# Swapping residues in a minibinder against a DUF447 family protein

The target is a DUF447 family protein from Planctomycetota.

Target sequence: MIIEGIITTENADGSMHVAPIGPHVDRELQSWSVKPFQTSTTFQNLIRTNRAIFHVTDDALLMAASVLGIGNTPSPEVLPPTRQQHWSDRIQQRRASKWVHEKGWVLEQACRAFALRAERWDVSAPRAHADCSVVHSWELRPFWGWNRAKHSILELAILVSRRQWLPPNEWQSECDRHRVFIDKTAGEEEHEALELLQEAMST

Starting binder sequence: GKKFLFSREEDRELFIKEQKEQFKQLVSEEDAEEALEEFLELAEEQGLATEQEVIDLIRRVFNKWFDDNDVSFVGQ

A model of the two together, with the target as the first chain:
Amino acid sequence: MIIEGIITTENADGSMHVAPIGPHVDRELQSWSVKPFQTSTTFQNLIRTNRAIFHVTDDALLMAASVLGIGNTPSPEVLPPTRQQHWSDRIQQRRASKWVHEKGWVLEQACRAFALRAERWDVSAPRAHADCSVVHSWELRPFWGWNRAKHSILELAILVSRRQWLPPNEWQSECDRHRVFIDKTAGEEEHEALELLQEAMST
Amino acid sequence: GKKFLFSREEDRELFIKEQKEQFKQLVSEEDAEEALEEFLELAEEQGLATEQEVIDLIRRVFNKWFDDNDVSFVGQ
């Protein structure tokens, strides 16, 4: 099974890196396989430290921002500087975190968090595979529940992460298909998440 | 007039090599070759006429590979 969420890793200077990821897991969430591309900052941090924290989250706006690297250092150049600062400020509190000794950066507003230790690596392909054990877990707050707008933002965020391989007319078609779900069930944050993703695709 | 994506075999071979090298940064060489073979079959079947149509098709084939191989997010 795959679980989509947000992974935090430690940069070389000790700061937090926040990225989306979809690890392979069993139903009991005991067996974890994390598969970062070797071109990613997440891979570089994880293979250096063998530590990461995976977060179960219902935060669509943070998910959309994480796909674009907004809030990370160095700052990505995916939007005009004033728009990027706007979104960075907008998600600052959603990135509120706590350093936990020997485990890593926990996002305080997540639903659940799993401290992972990479035990074995296969780096023979460009997509690396890490077999991880869970060394600790937290239940921080309840997951919100099923919401069609949150699901639609997740789908669109996945597409935006692949935008160099996405024909522009297919992006617009997918936005149109999801619009009815978003219009019917979104709150403010889901509308903002869509706006952010659309800004990124317009550049 | 559309039996080949390119009028010359040399140009076709160069295009294929360039797309393979680009995709190989994310997938194995064997998977990149398999994706390119699928692209070539679809391109001949559809009779693509323009360079943009060819580029759009190869992008769809690569994106489909991510779905078929249980990739959610790319990058980061």

Every structure and every change in binding described here was computed, not measured.

## Trial 1: L26I, V71E and F73Y

Swapping L to I at position 26, V to E at 71 and F to Y at 73 yielded a binder predicted to grip less firmly than the starting design. Originally, binder L26 and V71 both touched target F37, while binder F73 filled a largely hydrophobic pocket including target P20, I21, M63, L154 and I158. Burying a tyrosine hydroxyl there could be costly, but the variant could not be placed reliably, so the starting design remained the incumbent.

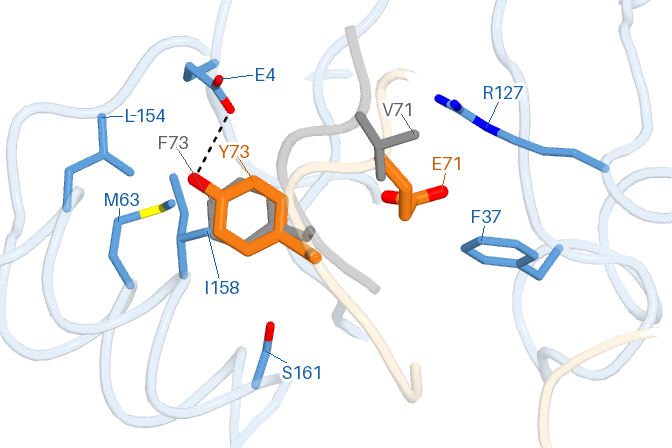
F73Y and V71E near target F37, M63, R127 and I158, with old side chains gray, new ones orange and target residues blue. Throughout, dashed lines are the polar contacts of just the one model drawn; a bond that most other predictions lack is treated as absent in the text.

## Trial 2: N63L

With N to L at position 63, in the binder's third helix, predicted engagement with the target intensified. The asparagine had hydrogen-bonded to target R162, whereas leucine lay against target L166 and P167. A nonpolar side chain apparently suited this greasy loop well enough to outweigh the lost bond. The variant became the incumbent.

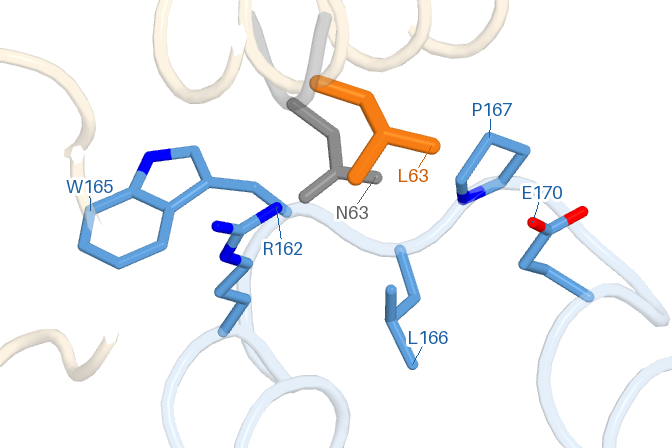
N63L beside target R162, W165, L166 and P167.

## Trial 3: R59K, R60I and D67N

Changing R to K at position 59, R to I at 60 and D to N at 67 badly hurt predicted binding. In the incumbent, these third-helix arginines rested along the target's W165 to P167 stretch, and binder D67 formed a salt bridge with target R162. Asparagine lacks the charge for that bridge, though without a trustworthy pose the cause stayed uncertain. The swaps were dropped.

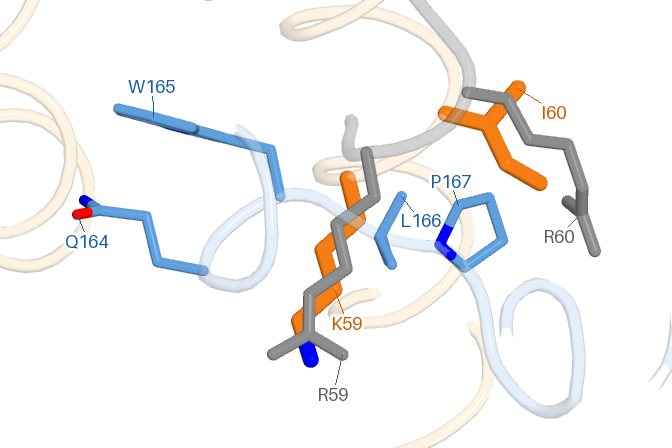
R59K and R60I near target W165, L166 and P167, with the variant laid onto the earlier design's pose.

## Trial 4: D56N, D70G and G75T

For predicted binding, D to N at position 56, D to G at 70 and G to T at 75 were together beneficial. In the binder's tail, G75 had only grazed the target, but threonine hydrogen-bonded to the backbone of target P20 and nestled against I21 and T42. Binder G70 gave up a contact with target I2 while keeping its backbone bond to R127, and binder N56 still touched target P168. No swap could be credited alone, and all three were carried forward.

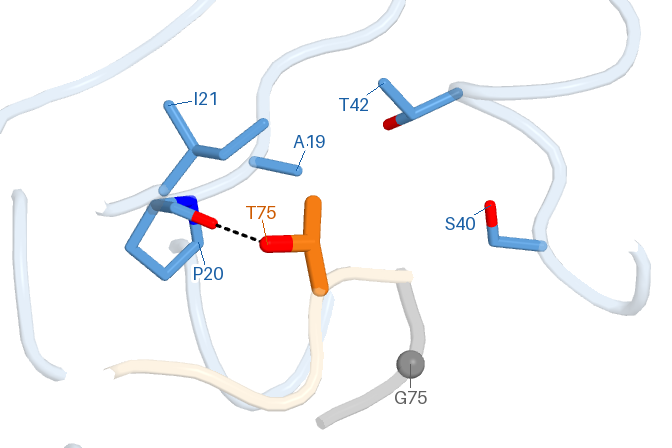
G75T among target P20, I21, S40 and T42.

## Trial 5: A35L

Swapping A to L at position 35 gave a binder expected to grip about as firmly as the incumbent. Neither side chain at this second-helix site made lasting contact with the target, which fits the neutral result. The incumbent stayed.

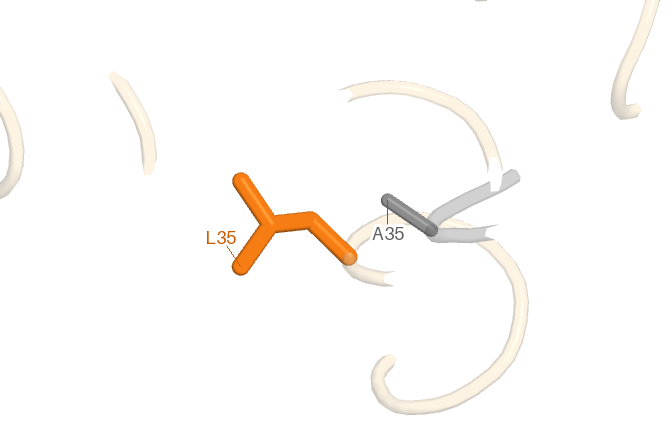
A35L, with no target residue close enough to draw.

## Trial 6: E29K

After E to K at position 29, also in the second helix, modelled engagement faded. Neither residue steadily touched the target. Elsewhere, binder Q25 lost its hydrogen bond to target Q164, but the contacts did not explain how reversing this charge would cause that. The swap was discarded.

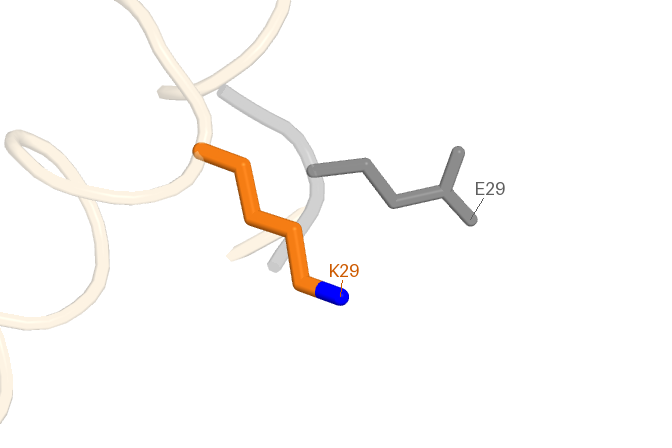
E29K, with no target residue within drawing range.

## Trial 7: Q25E, A35L and E45K

The combination of Q to E at position 25, A to L at 35 and E to K at 45 was roughly neutral for predicted binding. Binder loop residue 25 traded its hydrogen bond with target Q164 for packing against T39, while the two second-helix sites stayed off the interface. Target W165 gained binder F23 as a partner and lost F62, so gains and losses may have cancelled. The incumbent was kept.

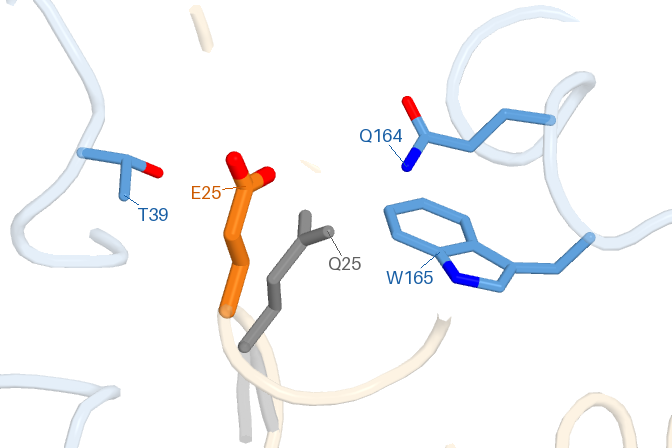
Q25E near target T39, Q164 and W165.

## Trial 8: R59H, V71G and F73M

For modelled binding, R to H at position 59, V to G at 71 and F to M at 73 were very harmful. Histidine hydrogen-bonded to target E170 but lost the arginine's hold on W165 and L166. Glycine gave up valine's packing on target R127, and methionine reached only P20, M63 and I158 in the pocket. Thinner packing at all these sites was a plausible cause, and the variant was set aside.

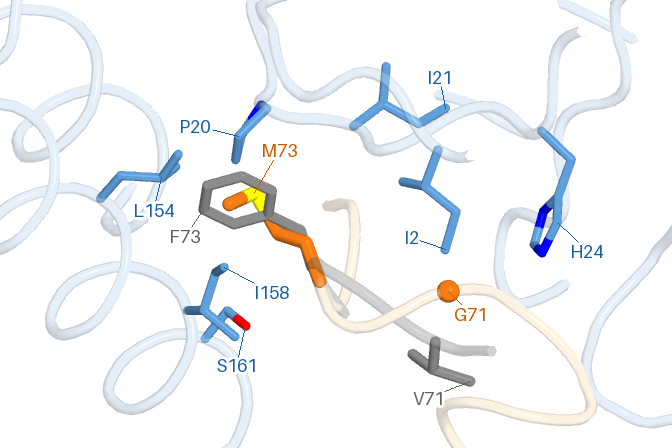
F73M and V71G near target P20, I21, H24 and I158.

## Trial 9: Q25S, N69D and T75Y

Swapping Q to S at position 25, N to D at 69 and T to Y at 75 produced a binder with a weaker predicted grip than the incumbent. Binder D69, ending the third helix, added a salt bridge to target R127. However, serine lost the bond to target Q164, and tyrosine merely brushed the surface, giving up threonine's contacts with target P20, I21 and T42. The ring may have been too large for that niche. None of the swaps was kept.

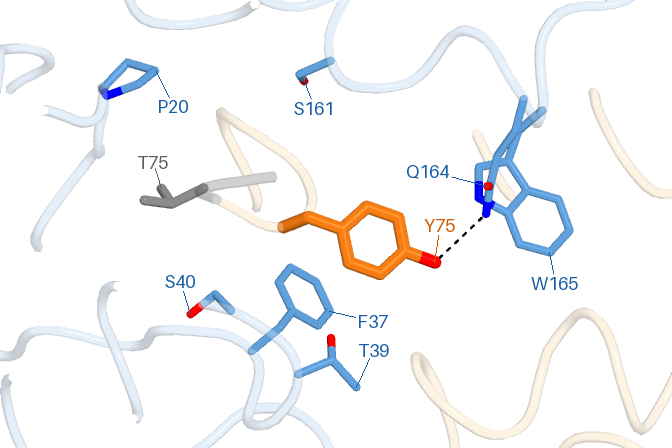
T75Y near target P20, F37, S40 and W165.

## Trial 10: S72A

With S to A at position 72, in the binder's tail, engagement was predicted to fade. Alanine preserved the backbone bond to target R162 but lost serine's hydrogen bond and packing with target E4. A hydroxyl is a natural partner for a carboxylate, and its removal probably explained the decline. Serine stayed.

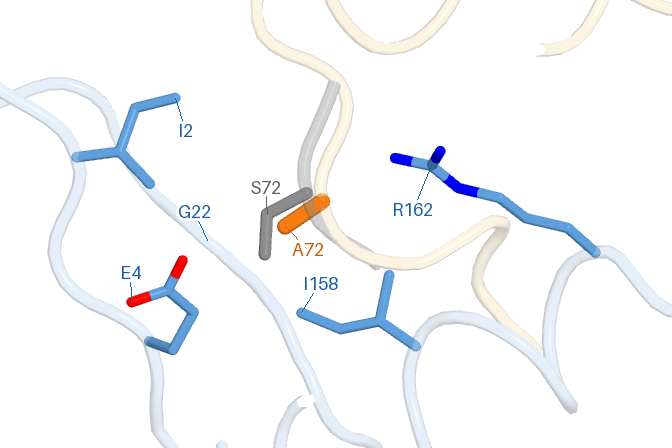
S72A beside target E4, I158 and R162.

## Trial 11: V71Y

The change from V to Y at position 71 sharply hurt computed binding. Tyrosine still lay against target R127 and also reached F37, but valine's backbone bond to target R162 disappeared. The larger ring may have pulled the tail out of position, so the added contact came at a price. Valine was retained.

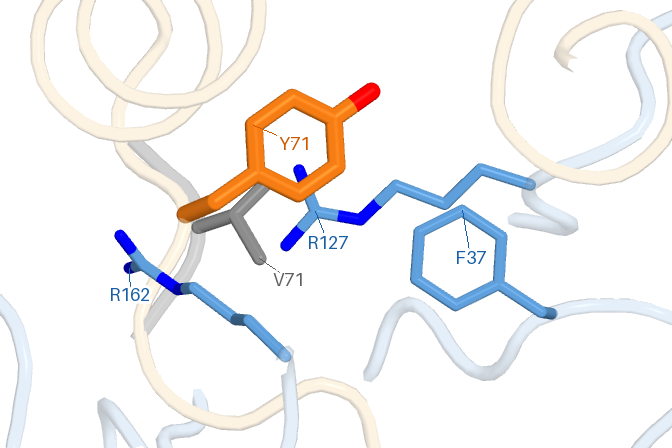
V71Y among target F37, R127 and R162.

## Trial 12: Q22E, F73L and V74R

For predicted binding, Q to E at position 22, F to L at 73 and V to R at 74 were severely harmful. Binder Q22, in the first helix, had only skimmed target W165, while V74 sat against target F37, S161 and W165. Leucine might underfill the neighboring pocket, and arginine would bring charge to an aromatic patch. These remained guesses because no dependable pose emerged, and the incumbent stood.

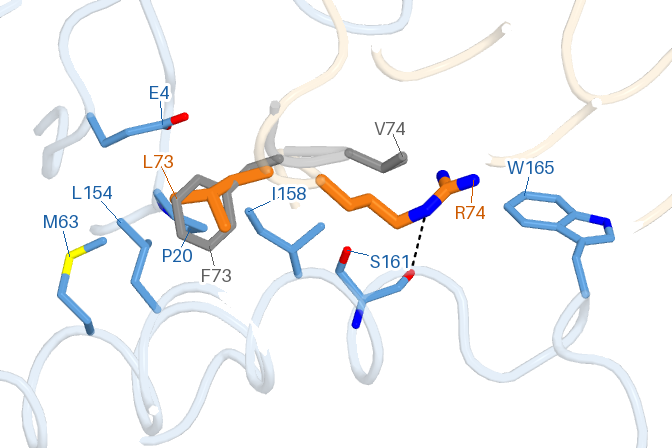
F73L and V74R near target M63, I158, S161 and W165.

## Trial 13: L26I, V27K and Q76E

Swapping L to I at position 26, V to K at 27 and Q to E at 76 yielded a binder modelled to hold on less firmly than the incumbent. Isoleucine kept target F37 but lost W165, and lysine, like the valine before it, hardly reached target P126. The binder's last residue lost its backbone pairing with target T41 and T42, suggesting a looser tail. The variant was dropped.

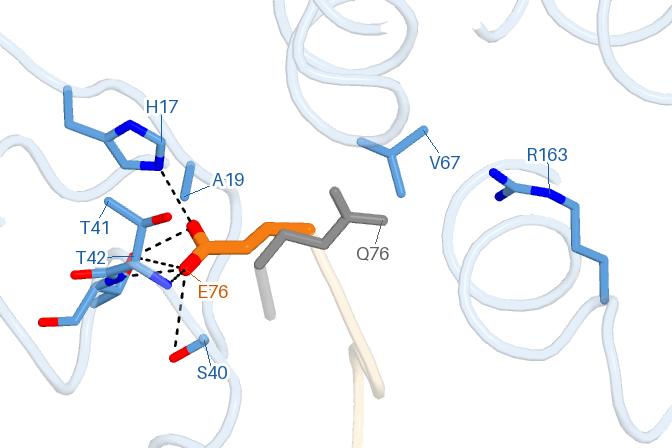
Q76E near target S40, T41 and T42.

## Trial 14: F73M

With F to M at position 73 alone, predicted engagement fell steeply. Methionine stayed in the pocket but no longer reached target V67 or A157, and binder Q76 lost its backbone bond to target T41. A flexible chain probably could not fill the space as the flat ring did. This swap could therefore have accounted for much of the decline in trial 8. Phenylalanine stayed.

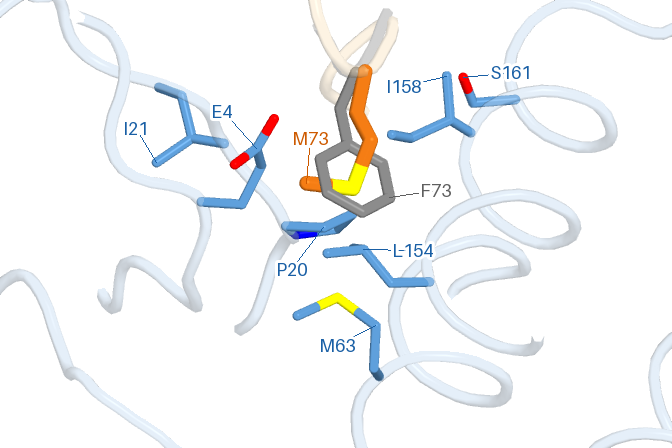
F73M surrounded by target P20, I21, M63, L154 and I158.

## Trial 15: L26I, N69E and V71E

Changing L to I at position 26, N to E at 69 and V to E at 71 greatly hurt modelled binding. Binder E71 formed salt bridges with target K35 and R127, and isoleucine kept leucine's partners this time. Binder E69, though, lost its backbone bond to target R127. The new charge pairs evidently did not compensate, perhaps because exposed salt bridges compete with water. The incumbent was unchanged.

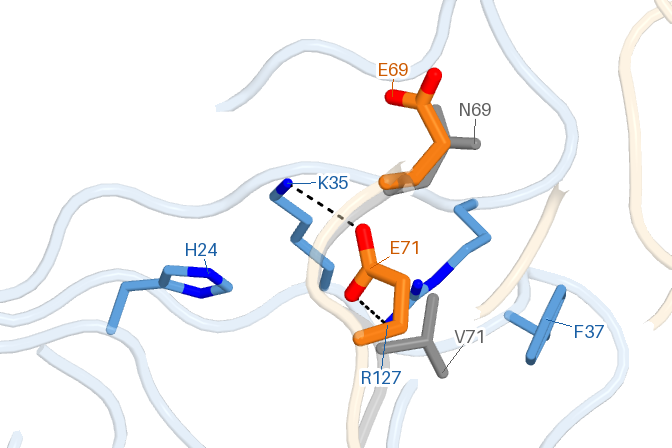
V71E and N69E near target H24, K35, F37 and R127.

## Trial 16: D11L, Q25E and A35L

For predicted binding, D to L at position 11, Q to E at 25 and A to L at 35 were strongly beneficial. Binder E25 again left target Q164 for T39, and neither leucine made steady target contact. In the first helix, binder Q22 and F23 now packed against target W165, with Q22 also hydrogen-bonding to it.

The neutral trial 7 shared two of these swaps, which points to either the presence of L11 or the absence of K45. Leucine might have steadied the first helix, but the contacts did not establish that. This variant became the incumbent.

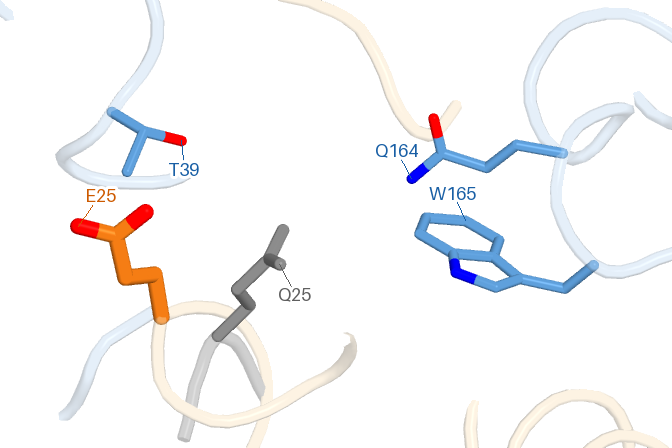
Q25E alongside target T39, Q164 and W165.

## Trial 17: G70I

Swapping G to I at position 70 gave a binder expected to grip far less firmly than the incumbent. Isoleucine packed against target F37 and R127, but glycine's backbone bond to R127 vanished. Binder V71 lost those same packing partners and its backbone bond to target R162. The branched side chain seemed to displace its neighbor, and the swap was discarded.

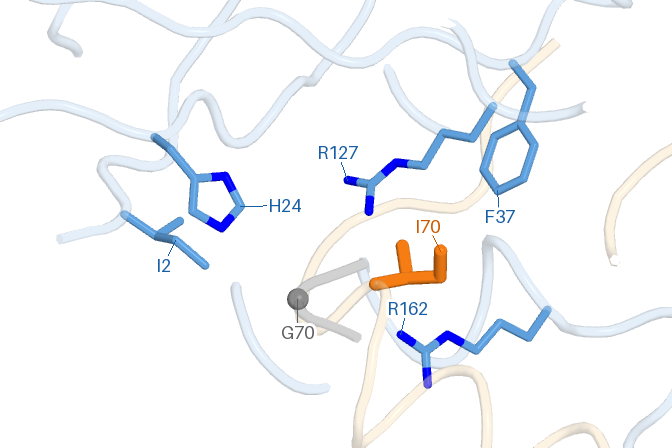
G70I near target I2, F37, R127 and R162.

## The final design and what this target wants

The best design came from trial 16. It carried D11L, Q25E, A35L, D56N, N63L, D70G and G75T, and was predicted to bind far better than the start, with a confidently modelled interface.

Final binder sequence: GKKFLFSREELRELFIKEQKEQFKELVSEEDAEELLEEFLELAEEQGLATEQEVINLIRRVFLKWFDDNGVSFVTQ

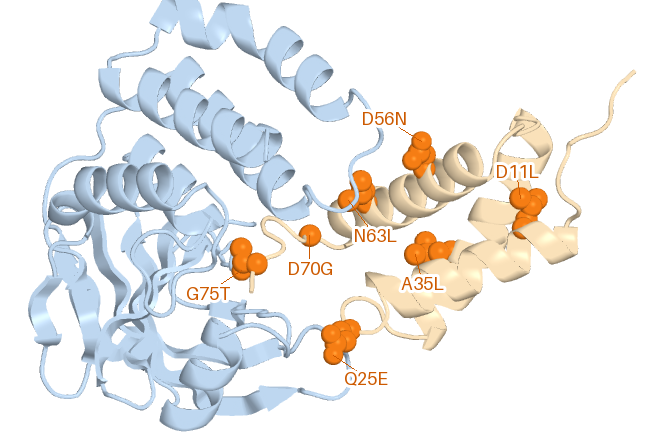
The final complex, with the target pale blue, the binder pale orange and side chains that differ from the start as orange spheres.

The predictions favor a binder tail with phenylalanine at 73 filling the target's hydrophobic pocket, serine at 72 meeting target E4, and compact valines at 71 and 74. Backbone bonds from this region to target T41, R127, S161 and R162 appear worth protecting. Glycine at 70 and threonine at 75 arrived together in a favorable variant, although T75's contacts did not persist in the final model.

They also favor surrounding target W165 with binder Q22, F23, L26, R59, L63, F66 and V74. Leucine was preferred to asparagine at 63, and the binder's D67 kept its salt bridge to target R162 nearby.

The predictions argue against methionine at 73, alanine at 72, bulky hydrophobic residues at 70 or 71, and lysine at 29. Variants that added salt bridges near target R127 also fared worse, though always alongside other swaps. On this target, a new contact appeared to be a poor trade when it cost the tail's backbone bonds.